# Shaping an antibody against a rhodanese-related sulfurtransferase

An arginine in a loop of the target, a rhodanese-related sulfurtransferase from Anaerosporobacter, sat where the two chains of the starting antibody Fv met, pairing with an aspartate from each. Every structure and outcome described here was computed, and none was measured in a lab.

Target sequence: MTFYGIKYNRMVGDIMCFETISAKALNTYMQSSSYILIDLRDYADYRRGHIPTARSIPYDDLMNNINQLDKGKKYILYCDRGSMSMLMSKELCTLGYSVINIYGGIHAYRGVLER

Starting design: VH: QVQLPESGPRLVKPSETLSLTCSVSGESINRIGLYWTWIRQHPGKGLEWIGNILDEDLADYSPSLKTRLTISIDTSKNQFYLRLNSATAADTAVYYCARFIDALFAETNDEDDGIVWGQGTTVTVSS VL: DIVMTQSPLSLPVTPGEPASISCRSSQSLLYYSRFNLLDWYLQKPGQSPQLLIYLVSNRASGVPDRFSGSGSGTYFTLKISRVEAEDVGVYYCMQDLNGRPTFGQGTKVEIK

In silico complex, binder last:
Amino acid sequence: MTFYGIKYNRMVGDIMCFETISAKALNTYMQSSSYILIDLRDYADYRRGHIPTARSIPYDDLMNNINQLDKGKKYILYCDRGSMSMLMSKELCTLGYSVINIYGGIHAYRGVLER
Amino acid sequence: QVQLPESGPRLVKPSETLSLTCSVSGESINRIGLYWTWIRQHPGKGLEWIGNILDEDLADYSPSLKTRLTISIDTSKNQFYLRLNSATAADTAVYYCARFIDALFAETNDEDDGIVWGQGTTVTVSS
Amino acid sequence: DIVMTQSPLSLPVTPGEPASISCRSSQSLLYYSRFNLLDWYLQKPGQSPQLLIYLVSNRASGVPDRFSGSGSGTYFTLKISRVEAEDVGVYYCMQDLNGRPTFGQGTKVEIK
Repeated sequence: MTFYGIKYNRMVGDIMCFETISAKALNTYMQSSSYILIDLRDYADYRRGHIPTARSIPYDDLMNNINQLDKGKKYILYCDRGSMSMLMSKELCTLGYSVINIYGGIHAYRGVLER
Repeated sequence: QVQLPESGPRLVKPSETLSLTCSVSGESINRIGLYWTWIRQHPGKGLEWIGNILDEDLADYSPSLKTRLTISIDTSKNQFYLRLNSATAADTAVYYCARFIDALFAETNDEDDGIVWGQGTTVTVSS
Repeated sequence: DIVMTQSPLSLPVTPGEPASISCRSSQSLLYYSRFNLLDWYLQKPGQSPQLLIYLVSNRASGVPDRFSGSGSGTYFTLKISRVEAEDVGVYYCMQDLNGRPTFGQGTKVEIK
């Protein structure tokens, strides 16, 4: 098993404090630990289909209530293509949260979706 | 330094398959976060995005070409490919491969700002 | 899908004078109520395109400050405060709102 997130963080000039993984790796991560999966898209998009077990917390709602997250938990974030979830991952990680970003977002996910 | 030379036949007969290879040097094609992209430019015309690939199973295609287009990747050779079936004279263009990074992602990670482009290869579809 | 329309398509300029190029999109490019996903590229004669401006108004590395971008929603503008001979080429706006980039038709800037 390769650590794609570690490779990516080492390719940039600054060391990132969060890991980025491919959508293909998600099931392995979810099976190996108690991650909380967060869907940052609008609730309407969430209802049309989301990754199994994901909680709906749209980007602005999470950003406005960031200090209400439990720092003792581990989070995996996604959005539609991975860019907004990366921005949120940087914010949370800087504040001391344990977070992982899914690059490519739900667009890159090929598994069964929940409704 | 990243380079993206394109290669393949410069002349393709109508109804045949247009096939191109992009050879990536200076970085691994197996890097997460990159979109390996094909863009073309018809003679005297502007730029047209035709598709990209994120990994072996994640290709996305221009709707106008989707039914004829396949983009694939071979991480062991550090290459990605364009295959356009049933070529017509309308497919005559300069074809560019490119490494695309989302602008929000580039800003956040202090990456290079924008697309790394190949030099382009001219493909003519003609009898 | 998203159509990008540039104006003018041809822009002859006198060196030292300002230039302005507009780009209109068929849909709002506003993403997550925060970012307009609009970039500008320059293709100099005989070269591959190069990034000038990303996210409407941010200059790419090495781009002189005589280049500036503005706009929001469906209407965007690239300005060159004083055109230099090295600025000739074709300027393209590009959007990537839905993961399927599309380009404007291009604006050819040339010295008259």

Residues are numbered sequentially along each chain. The antibody's are marked heavy or light, and unmarked residues belong to the target.

That arginine, R81, formed salt bridges with heavy D102 and light D96. Nearby, CDR-L1 lay against Y59, D60, D80, M84 and L87, while CDR-H3 met the helical residues S83 and M86. CDR-H1 reached Y4, Y8 and Y103, and CDR-H2 touched K24, Y103, A108 and R110. Each candidate was made from, and compared with, the best design so far, called the parent.

Candidate 1. Heavy D102L/light Y32N ranked far worse than the starting design. Leucine removed the charge that had paired CDR-H3 with R81, and asparagine removed a CDR-L1 ring that had rested on Y59 and M84. Either loss could have mattered, but the candidate gave no reliable structure to inspect.

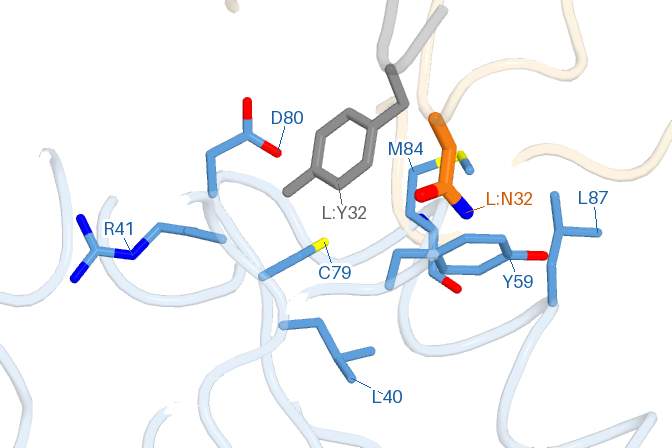
Light Y32N is laid onto the earlier pose near Y59, D80 and M84, with the old side chain gray, the new one orange and target residues blue. Dashes in these pictures mark polar contacts in a single prediction; only those that persist from model to model count as bonds in the text.

Candidate 2. Heavy G33L/heavy L34E/light L97Y ranked worse. The two CDR-H1 residues had only grazed Y103, while light L97 had made a backbone hydrogen bond to R81. The new pose was uncertain. Replacing a flexible glycine and putting a charge beside it may have disturbed CDR-H1, though the light substitution could also have contributed.

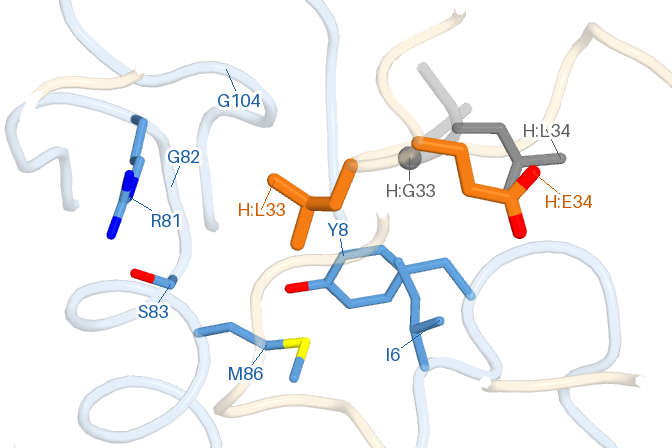
Heavy G33L/heavy L34E is shown with Y8, R81, G82 and S83.

Candidate 3. Heavy L58I/heavy L104I ranked better and became the parent. In CDR-H2, heavy I58 kept A108 but let go of R110. In CDR-H3, heavy I104 kept S83 and added L87. As the pose shifted, heavy D102 settled against S83, light Y32 gained a hydrogen bond to D80, and heavy D55 lost its salt bridge with K24. Isoleucine branches closer to the backbone than leucine does, so shape probably explained the gain.

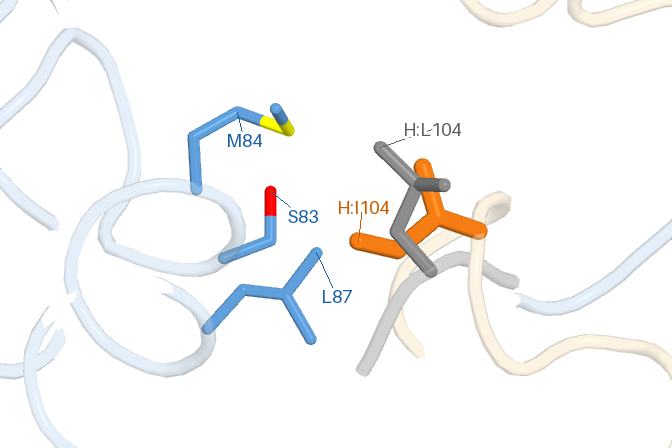
Heavy L104I is shown beside S83, M84 and L87.

Candidate 4. With heavy I32F/heavy D113E/light L55R, the design ranked worse. Heavy I32 had leaned on Y103, and the larger phenylalanine also reached Y8, M11, G82 and S83. Heavy E113 lost the aspartate's faint touch on R10, and light position 55 had no lasting contact either way. The shifted pose added hydrogen bonds to K7 and R110, but cost heavy D60 its hydrogen bond to H107 and CDR-H3 some packing on S83 and L87, perhaps a poor trade.

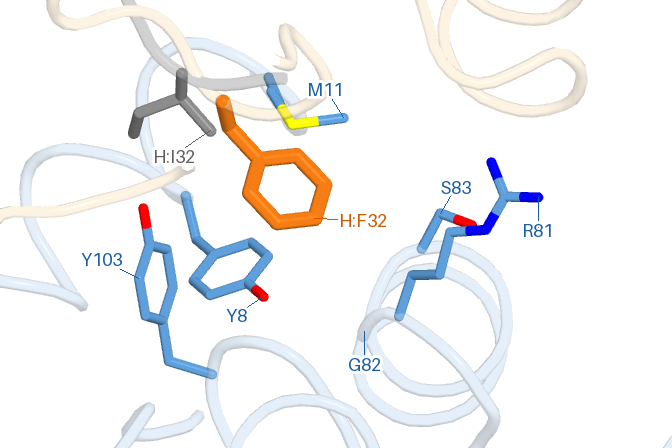
Heavy I32F appears among Y8, M11, S83 and Y103, with the old binder laid onto the new pose.

Candidate 5. Heavy R31W/heavy I32R/light L55F ranked far worse. In the parent, heavy R31 had rested on N9 and heavy I32 on Y103, while light L55 had no steady partner. The candidate could not be placed with confidence. A bulky tryptophan, next to a charge where a hydrophobic side chain had been, may have suited CDR-H1 poorly.

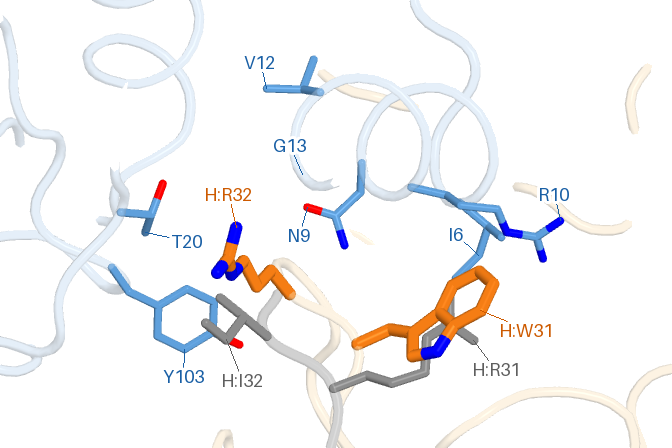
Heavy R31W/heavy I32R is shown with N9, R10, T20 and Y103.

Candidate 6. The pair heavy I32L/heavy Y35V also ranked far worse. It altered the residue lying on Y103 and removed a ring that had brushed R81, leaving no dependable pose. Those modest contacts did not explain so large a drop.

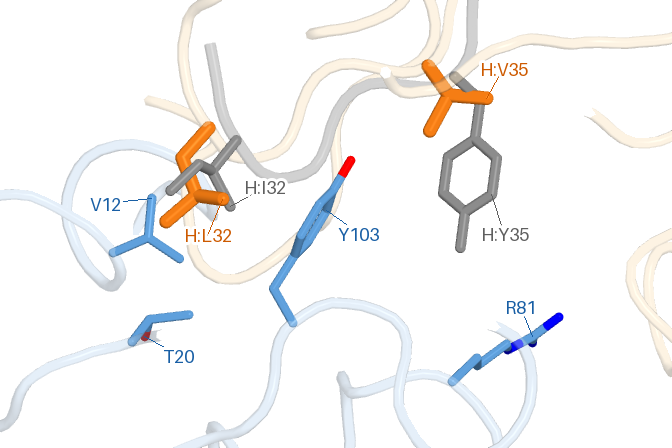
Heavy I32L/heavy Y35V is laid onto the earlier pose near T20, R81 and Y103.

Candidate 7. Heavy T108S/light Y31W/light R34Q ranked far worse than the parent. Heavy T108 had no stable contact, but light Y31 had hydrogen bonded to D80 and packed against D80 and M84, and light R34 had lain on Y59 while pairing with D60. Losing that hydroxyl and that positive charge seemed the likelier cause, although the new pose was too uncertain to tell.

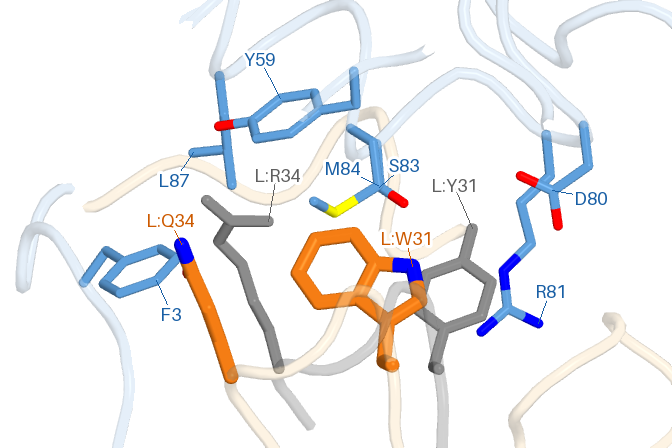
Light Y31W/light R34Q is laid onto the earlier pose beside Y59, D80 and M84.

Candidate 8. Heavy F105L/heavy T108P/heavy D110N ranked better, and all three CDR-H3 substitutions were carried forward. Heavy F105 had touched M11, S83 and L87, whereas leucine sat on S83 and M86 in a shifted pose. Heavy N110 gave up the aspartate's salt bridge with K7, and heavy position 108 still had no steady contact. Leucine may have fitted the helix more neatly, or proline may have stiffened the loop, but their effects could not be separated.

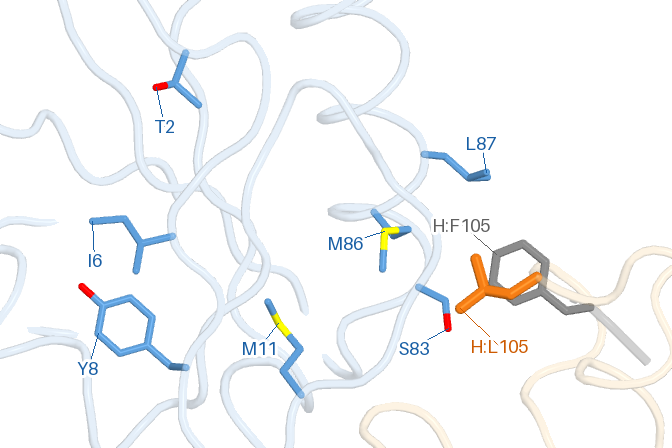
Heavy F105L is shown with M11, S83, M86 and L87.

Candidate 9. Adding heavy I58N/heavy A106L gave a design that ranked better and took over as parent. Heavy N58 stayed against A108 and added a hydrogen bond to R110, which an isoleucine side chain cannot make. Heavy position 106 made no lasting contact before or after. The pose moved, bringing heavy L54 onto Y103 and breaking the hydrogen bond from heavy D60 to H107. The new amide was a plausible contributor, but was not tested alone.

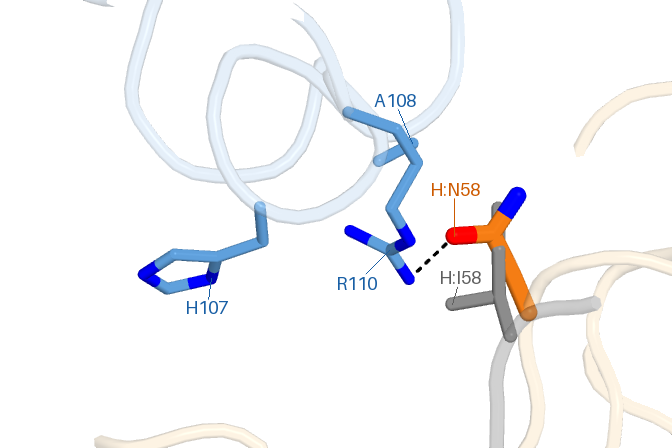
Heavy I58N is shown beside H107, A108 and R110.

Candidate 10. Light Y32N/light L97I ranked far worse. Light Y32 had packed against Y59 and M84 and hydrogen bonded to D80, but asparagine kept only M84. Light position 97 lost a glancing contact with R81. Asparagine can form hydrogen bonds, yet was probably too short to span this patch.

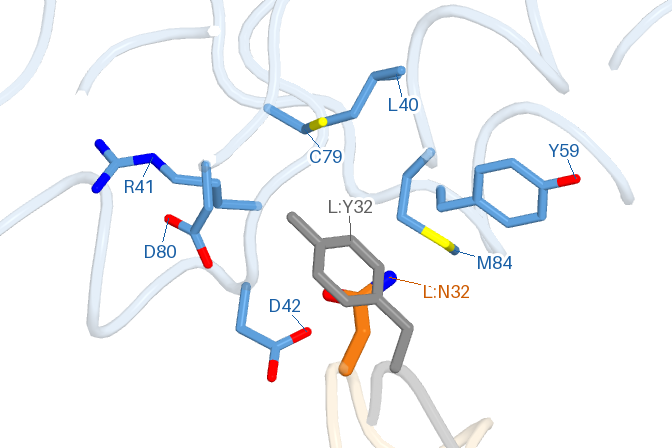
Light Y32N is shown with Y59, D80 and M84.

Candidate 11. Heavy L34F/light Y32F ranked far worse as well. The antibody took a different pose, in which light F32 left Y59, D80 and M84 for a patch including I57, L62, Q68 and L69. Heavy position 34 had no steady contact in either form. The missing hydroxyl, an indirect effect on CDR-H1, or both might have prompted the move.

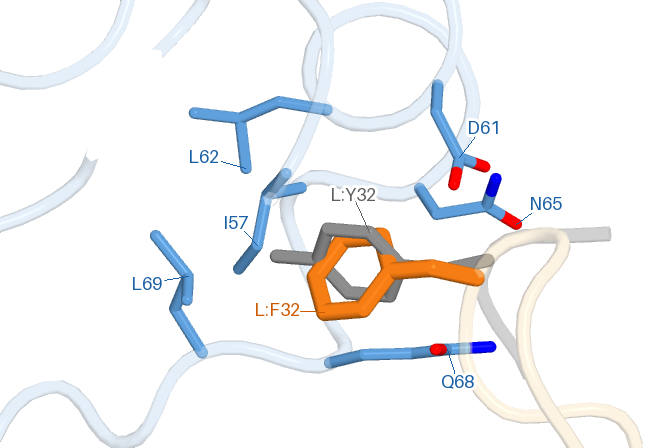
Light Y32F appears among I57, L62, Q68 and L69, with the old binder laid onto the new pose.

Candidate 12. With heavy I32S/heavy L105G, the design ranked worse. Heavy I32 had nestled against Y4, G5, T20 and Y103, of which serine retained only Y103. Heavy L105 had covered Y8, S83, M86 and L87, while glycine merely skimmed Y8 and M86. The pose shifted, and the loss of hydrophobic packing in both loops was the likely cost.

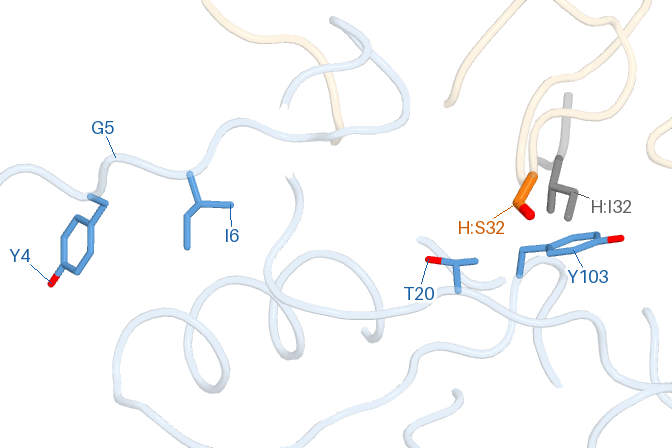
Heavy I32S is shown with Y4, G5, T20 and Y103.

Candidate 13. Heavy D55V/heavy E107Q ranked worse. Valine exchanged a hydrogen bond to Y103 for faint contact with Y8 and Y103. Glutamine lost the salt bridge with K90 and only brushed V12 and D14. The unchanged heavy D57 also parted from K24, suggesting that acids facing the target's lysines had been useful.

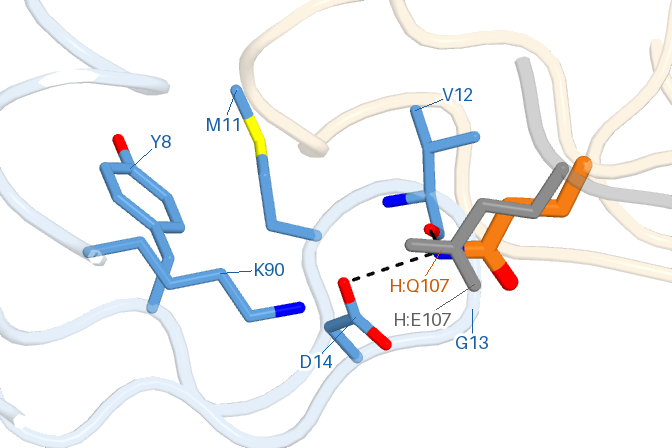
Heavy E107Q is shown with V12, D14 and K90.

Candidate 14. The combination heavy Y35F/light Y32F ranked worse. Each substitution removed only a hydroxyl. Light F32 still lay on Y59 and M84 but could not hydrogen bond to D80, and heavy F35 lost marginal contacts with R81 and G104. This pointed toward the D80 bond, without excluding a role for heavy Y35.

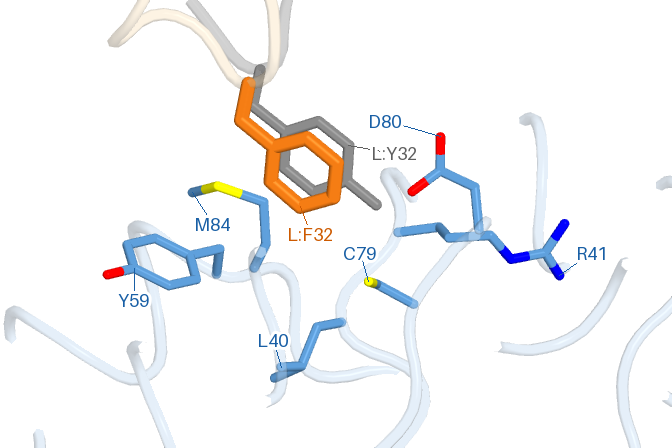
Light Y32F is shown beside Y59, D80 and M84.

Candidate 15. Heavy D55F/heavy N58K ranked far worse. Phenylalanine packed against Y8 and Y103 in place of the hydrogen bond to Y103, and lysine left A108 and R110 for H107. The pose shifted, and heavy D57 again lost K24. A more positive CDR-H2 was probably a poor match for a surface bearing K24 and R110.

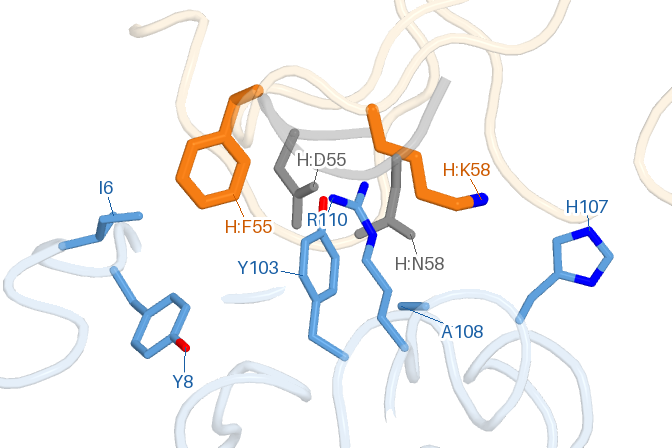
Heavy D55F/heavy N58K is shown with Y8, Y103, H107 and R110.

Candidate 16. Light Y32V/light F35Y ranked far worse than the parent. Both positions held on to M84, but light V32 lost Y59 and D80, and light Y35 lost L87. Light Y31 also stopped packing against D80, and the salt bridge from light D96 to R81 broke. The spread of these losses suggested that the light chain's contacts supported one another.

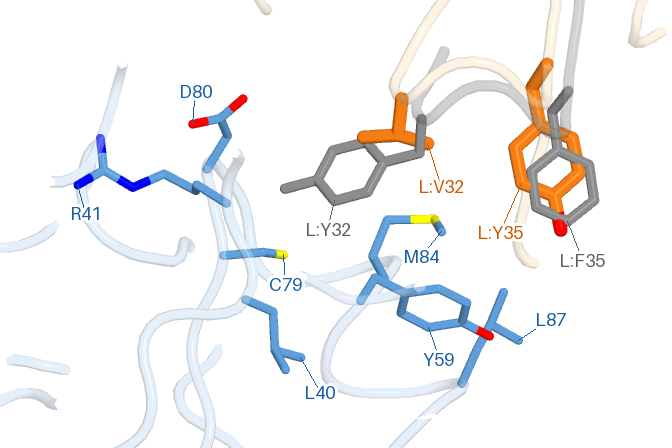
Light Y32V/light F35Y is shown with Y59, D80, M84 and L87.

The best design overall was candidate 9, which ranked far better than the start and had a confidently predicted interface. It carried heavy L58N/heavy L104I/heavy F105L/heavy A106L/heavy T108P/heavy D110N, with the light chain unchanged.

Final design: VH: QVQLPESGPRLVKPSETLSLTCSVSGESINRIGLYWTWIRQHPGKGLEWIGNILDEDNADYSPSLKTRLTISIDTSKNQFYLRLNSATAADTAVYYCARFIDAILLEPNNEDDGIVWGQGTTVTVSS VL: DIVMTQSPLSLPVTPGEPASISCRSSQSLLYYSRFNLLDWYLQKPGQSPQLLIYLVSNRASGVPDRFSGSGSGTYFTLKISRVEAEDVGVYYCMQDLNGRPTFGQGTKVEIK

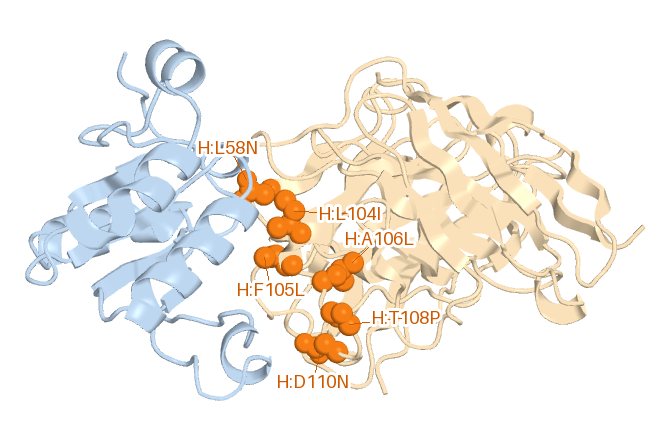
The whole final complex is shown with the target pale blue, the binder pale orange and the side chains that differ from the start as orange spheres.

Against this target, the predictions favored an aromatic CDR-L1 around M84: tyrosines at light 31 and 32 to hydrogen bond with D80, and phenylalanine at light 35 to reach L87. Light R34 and light D96 supplied matching charges for D60 and R81. On the heavy chain, they favored medium-sized hydrophobic residues, with heavy I32 against Y103 and heavy I104 and heavy L105 along the helix from S83 to L87. Around these sat polar pairings: heavy D55 with Y103, heavy D57 with K24, heavy N58 with R110, heavy D102 with S83 and heavy E107 with K90.

Because substitutions always came in groups, each single preference remained an inference. Still, every candidate that replaced light Y32 or heavy I32 ranked worse, even with a close chemical relative. The predictions also argued against stripping the side chain from heavy 105, trading heavy D55 for a hydrophobic residue, or adding positive charge to CDR-H2.